# Shaping a minibinder against a Bacteroidota acylphosphatase

Our target is an acylphosphatase from Bacteroidota. The site we are looking at is a helix with two exposed tryptophans, flanked by loops that mix hydrophobic and charged side chains.

Here is the target: MGLKVHYRIHVTGMVQGVGFRWSIAIEAWKRGITGYVKNISDGSVVIEAEGAREPLEEFAAWCRHGPGTWLVDNARVTEGPLAGYREFRIER

And here is the starting minibinder, 94 residues long: SHPYTNLSKLELKKAVLKSAIKMAASDSEEEIDRLNEKVKKLVKAYIINHGSVNAAHEIGAYLLIRTENLSEETADEIFNHFMKAFKEAAAELQ

Folding the sequences together gives this model.
């Protein structure tokens, strides 16, 4: 019986910035999602997110559009093993 | 009773920022814990006076503007301290 699942969300486009990561962190908290968001040196953003499947699907769908000032080209979602995150953080 | 409910919206946001900056600059876990409790009280006052639905985004937007001249590392650390206290405060008000 799985109460939580783990999604890795890889977002490409014009998506880096302090406001983007902060918005992601607030939206994760609102949905009960733990994990982290991190800028990648190639200009993309990676989110490791854990939570119940339905909120996590909604969160991933939100990430495909982001705030209106972001230009998301692609958001690739991959399911993986649980890591056991206890909070959602902004990482570097 | 809840302290700080006599402060304005702007005064509450300024106090949150000031405390979160001190937390990000501190090497003392004891000082960070004391400041975390203060931020929780400020956040509770904000939520009581102005509602919870947009509170994180409203305070977060203020922090974003006021930290725009800092390194991303420092700004993110300030935000992480704020957000931790916010989550705790919201849970305690339930």

The binder presents its helices 3 and 4 to the target's W22, I26 and W29, while its acidic side chains meet the target's R21 and R92. Each mutant is built on the best design so far, which we call the template, and is compared with it. All the structures and binding outcomes are computer predictions, and none has been measured.

## M83Y

We begin on binder helix 4 with M83Y, which ranks worse. The methionine rests against the target's W29, whereas the tyrosine mutant cannot be placed reliably on the target. A rigid ring may fit poorly where a flexible chain sat.

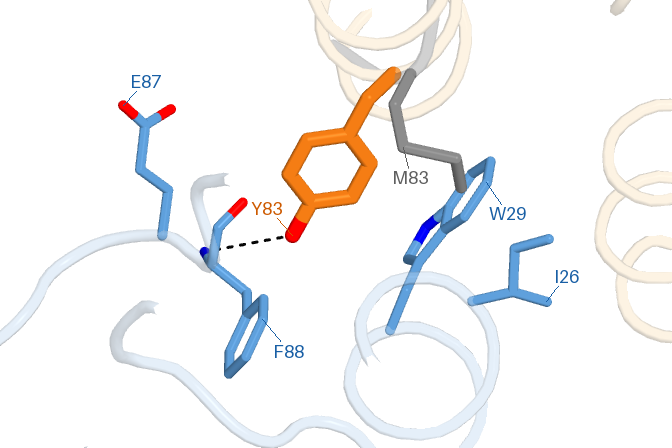
M83Y is shown with the old side chain in gray, the new one in orange, and target residues I26, W29, E87 and F88 in blue. These views use one predicted model apiece and draw its polar contacts as dashes; only those that persist from model to model count as bonds in the text.

## L63Y/K87R

Together, L63Y on helix 3 and K87R on helix 4 are predicted to be neutral. Tyrosine keeps leucine's contact with the target's W22. Arginine stays against target W29 and adds a salt bridge to target E87. Meanwhile, helix 3 trades contacts with the target's I26 and E27 for contacts with W29. Gains and losses may cancel, and the template stays.

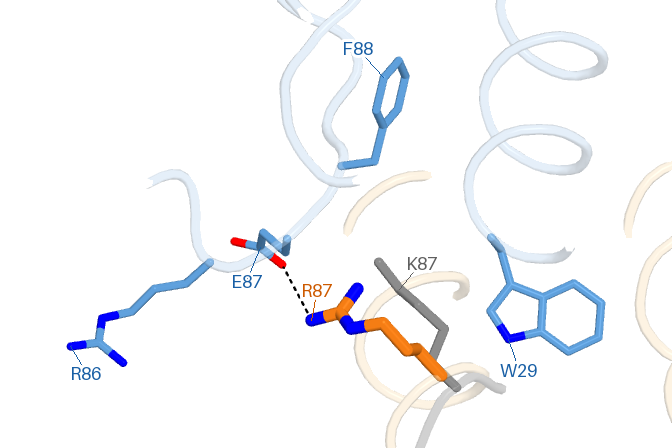
K87R is drawn beside target residues W29, R86, E87 and F88.

## D76N/F79L

With D76N/F79L, both on helix 4, predicted affinity is lower. In the template, D76 forms a salt bridge with target R21 and a hydrogen bond with target W22, while F79 nestles among the target's W22, A25, I26 and I90. The mutant has no dependable pose. Losing the charge, the ring or both could be responsible.

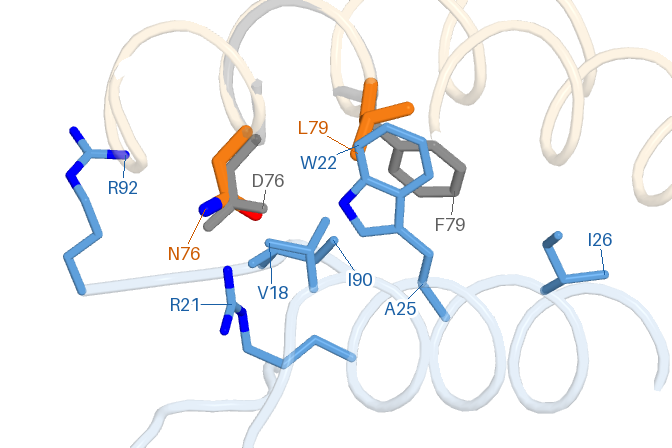
D76N/F79L is laid onto the template's pose, near target residues R21, W22, A25, I26 and I90.

## M83I

M83I ranks far worse. In place of methionine's contact with target W29, we get an uncertain binding arrangement. Isoleucine is hydrophobic too, but it branches next to the backbone, which suggests that shape matters at this position.

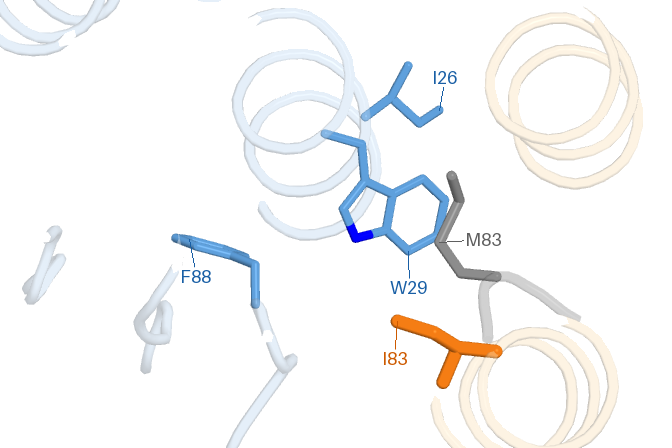
M83I appears with target residues I26, W29 and F88.

## F79I

F79I is predicted to weaken binding. Phenylalanine reaches the target's W22, A25, I26 and I90, but isoleucine retains only W22. The binder's F82 and M83 now touch that tryptophan, while its L63 loses it. The smaller, branched side chain probably cannot cover the patch that the ring spans.

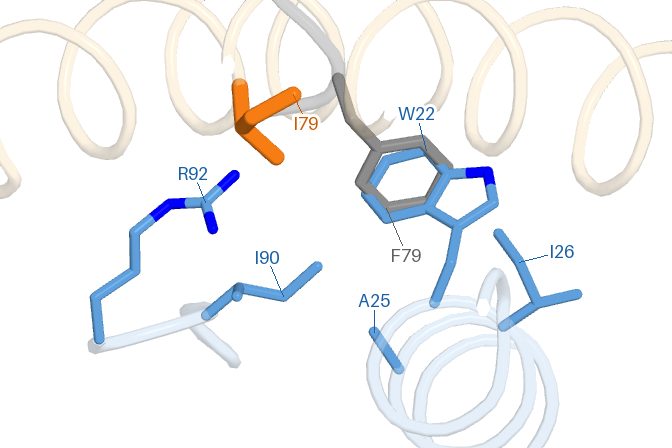
F79I is shown among target residues W22, A25, I26, I90 and R92.

## S52A

On helix 3, S52A is predicted to bind far better. Serine has no steady contact with the target, but alanine settles against its W29. The binder's V53 and A56 also meet that ring, and its M83 gains target I26, although some contacts go, including the hydrogen bond from binder H57 to target E27. A small, nonpolar, helix-favoring residue plausibly suits the tryptophan better than a hydroxyl does. We carry S52A forward.

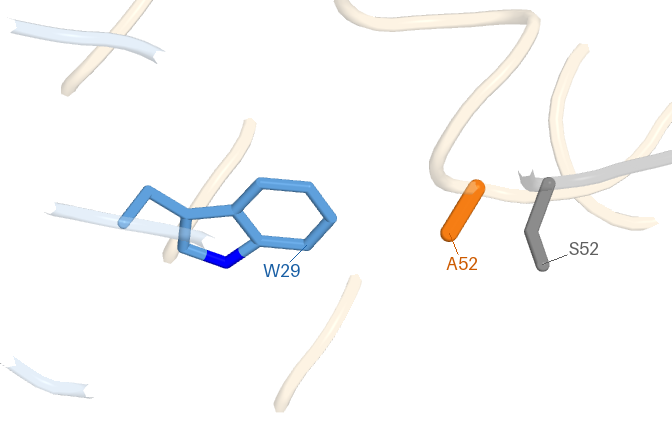
S52A is drawn next to the target's W29.

## L64V/D76K

Predicted affinity is far lower for L64V/D76K. The template's L64, on helix 3, covers the target's V18, G19 and W22, and its D76 now pairs with target R21 and R92. No reliable complex emerges for the mutant. Lysine would put a positive charge beside those arginines, and valine would shorten a hydrophobic contact, but we cannot separate the effects.

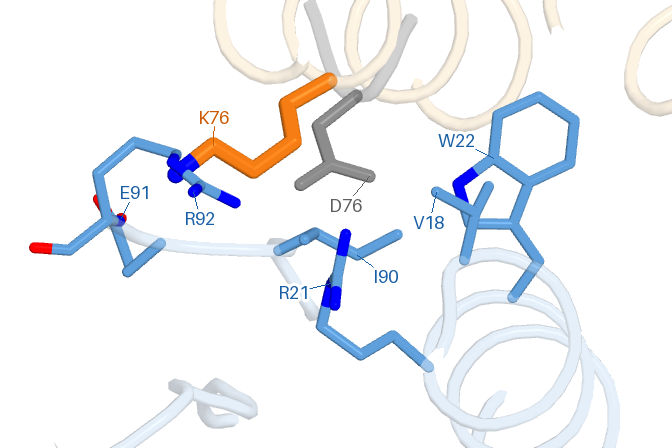
D76K is overlaid on the template's pose, with target residues including R21, W22, I90 and R92.

## E73K/F79L

The helix 4 pair E73K/F79L ranks worse. Lysine remains against target R92, as glutamate was, but now brings like charges together. Leucine holds the target's W22 and I90 while giving up A25 and I26, and binder D76 loses its hydrogen bond to W22. Repulsion and thinner packing may both contribute.

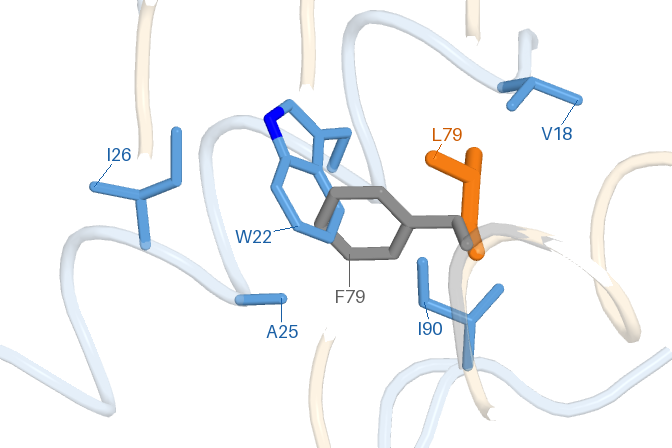
F79L appears with target residues V18, W22, A25, I26 and I90.

## A75L

A75L, also on helix 4, is predicted to be strongly deleterious. Alanine sits against target W22, while leucine only grazes target V18. The hydrogen bond from binder D76 to W22 disappears, as does the contact from binder E72 to V18. The likely lesson is that extra bulk here disturbs the neighbors.

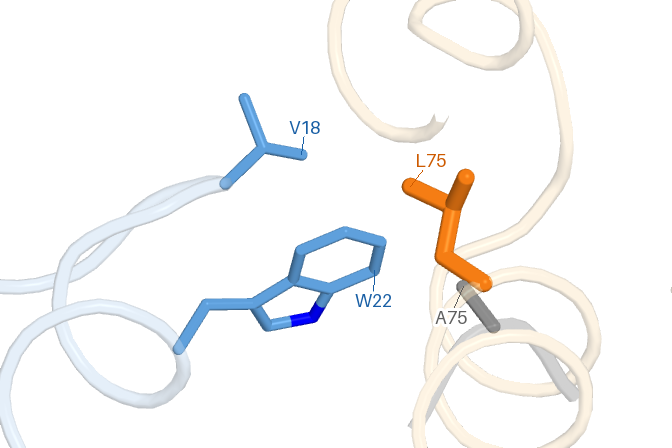
A75L is shown beside target residues V18 and W22.

## F86L/K87R

Combining F86L and K87R on helix 4 is predicted to strengthen binding. Leucine keeps phenylalanine's contact with target W29. Arginine gives up lysine's contacts with the target's W29 and F88 backbone and forms a salt bridge with target E87, while binder N80 gains target R89. The charge pair looks helpful, but it also appeared in the neutral L63Y/K87R mutant, so neither change gets sole credit. Both join the template.

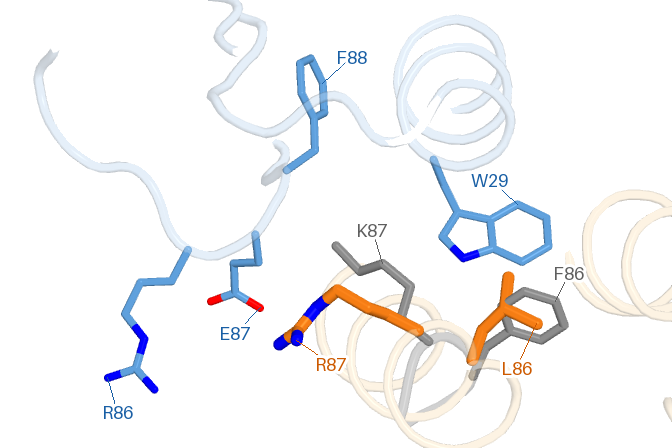
F86L/K87R is drawn with target residues W29, R86, E87 and F88.

## L64F/L86F

L64F/L86F is predicted to bind worse. At binder position 64, phenylalanine keeps the target's G19 and W22 but loses V18. At 86, the restored ring still touches target W29, and the neighboring binder R87 exchanges its packing against target E87 for a hydrogen bond to the backbone of target F88. Leucine may fit better at either position or at both.

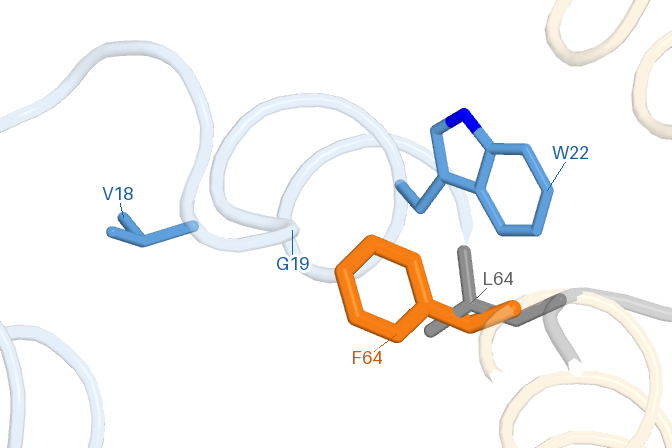
L64F is shown against target residues V18, G19 and W22.

## A56W

Back on helix 3, A56W ranks far worse. Alanine lies directly against target W29, and with tryptophan in its place the binder has no well-defined position. There is probably too little room for such a large side chain.

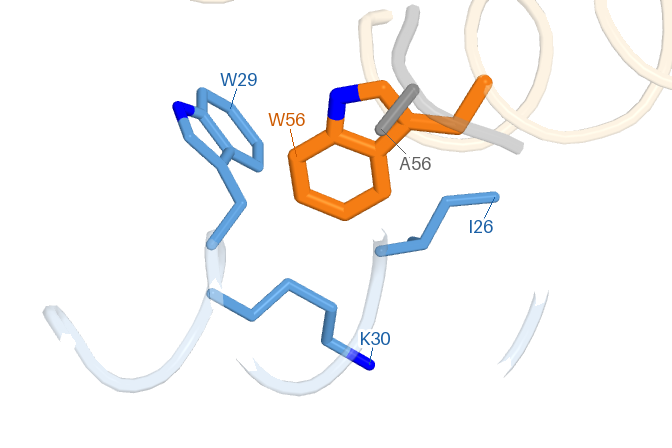
A56W appears with target residues I26, W29 and K30.

## M83Y on the current template

When M83Y is made on this template, predicted affinity is much lower. Methionine touches the target's I26 and W29. Tyrosine keeps W29 but trades I26 for A25, hydrogen bonding to its backbone. Elsewhere, the binder's E72, D76 and N80 lose contacts with the target's R92, I90 and R89, respectively. A new hydrogen bond apparently cannot pay for a poorer fit along helix 4.

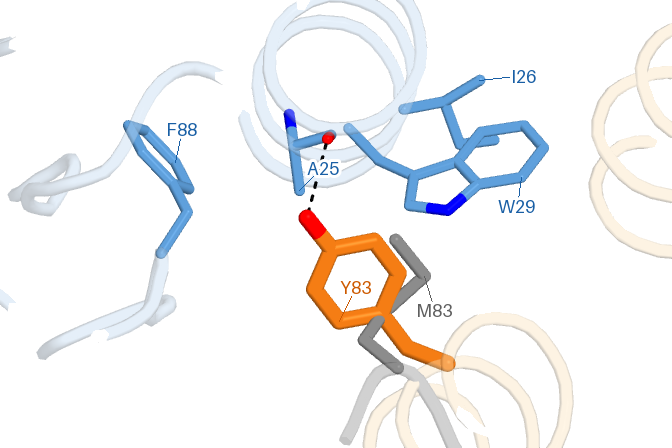
M83Y is drawn among target residues A25, I26, W29 and F88.

## A56L/L86D

A56L/L86D is predicted to weaken binding greatly. Both original residues touch target W29, and the mutant yields no trustworthy pose. Leucine may crowd the ring, as we suspected for A56W, while aspartate would put a charge against a nonpolar surface. Either could explain the result.

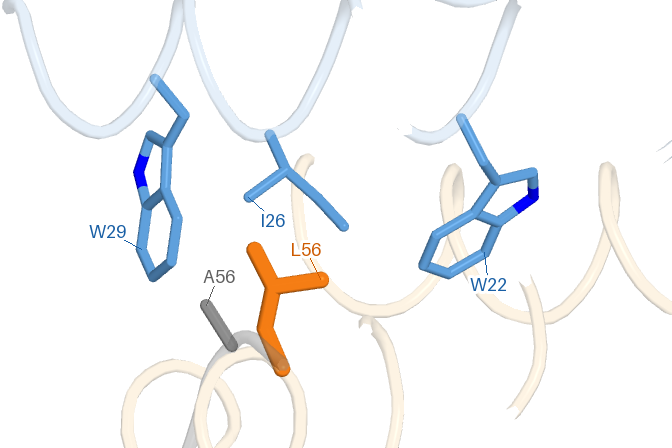
A56L is shown near target residues W22, I26 and W29.

## L63V

The single change L63V ranks far worse. Leucine reaches target W22, whereas valine makes no lasting contact with the target. The salt bridge to target R92 also passes from binder D76 to binder E73. Reach seems to matter here, since the longer tyrosine kept the W22 contact in the neutral L63Y/K87R mutant.

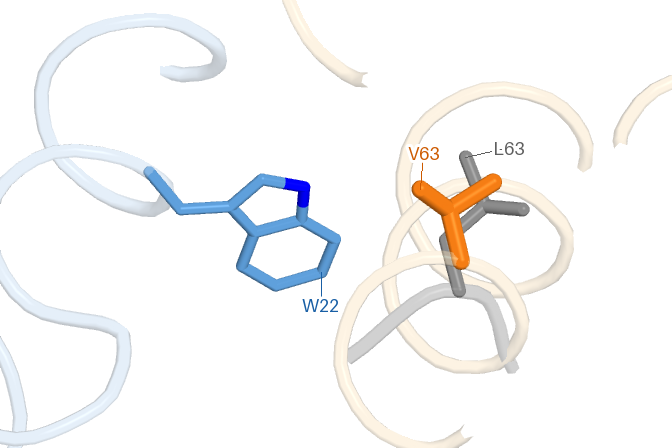
L63V appears beside the target's W22.

## K84R

On helix 4, K84R is predicted to be beneficial. Lysine scarcely reaches target E87, but arginine forms a salt bridge with it. The new side chain also comes near the positive target R89, and binder D76 loses its bridge to target R92. Arginine's longer reach and broad charged group seem to outweigh those costs, and we keep the change.

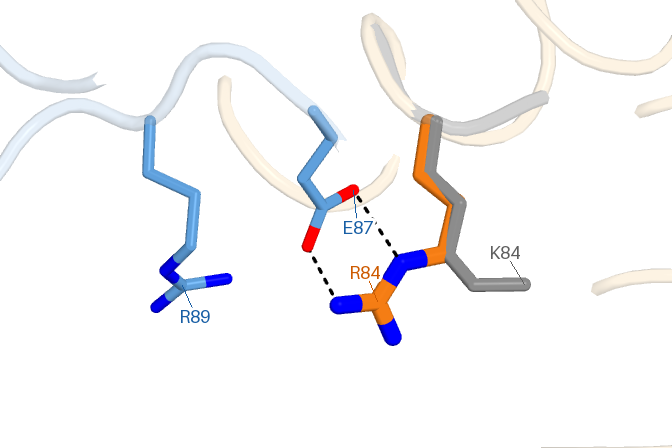
K84R is drawn with target residues E87 and R89.

## S52A/K84R/F86L/K87R

The best design overall carries S52A/K84R/F86L/K87R. It ranks far better than the start, and its interface is predicted with confidence.

Here is its sequence: SHPYTNLSKLELKKAVLKSAIKMAASDSEEEIDRLNEKVKKLVKAYIINHGAVNAAHEIGAYLLIRTENLSEETADEIFNHFMRALREAAAELQ

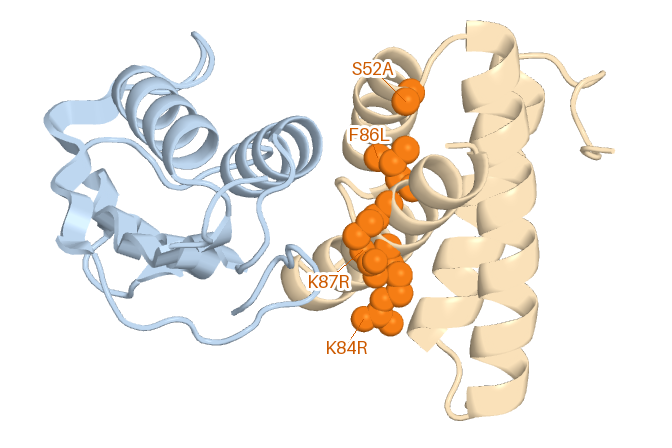
The whole final complex is shown with the target in pale blue, the binder in pale orange, and side chains that differ from the start as orange spheres.

So what does this target want from a binder? Around its W29, the predictions favor close nonpolar packing: alanines at binder positions 52 and 56, a flexible methionine at 83, and leucine at 86, though that leucine was never tested alone. Around its W22, they favor a side chain with leucine's reach at binder position 63, leucine at 64, a small alanine at 75, and phenylalanine at 79 to extend across the target's A25, I26 and I90.

The predictions also favor complementary charges on either side of this core. The binder's acidic E72, E73 and D76 face the target's R21 and R92, with D76 also hydrogen bonding to target W22. Binder N80 bonds to the backbone of target I90, and arginines at binder positions 84 and 87 pair with target E87.

The changes to avoid, by these predictions, are added bulk at binder positions 56 and 75, side chains that branch next to the backbone at 63, 79 and 83, and tyrosine at 83. Lysine facing the target's arginines and aspartate against its W29 also look unfavorable, although that evidence comes only from paired changes.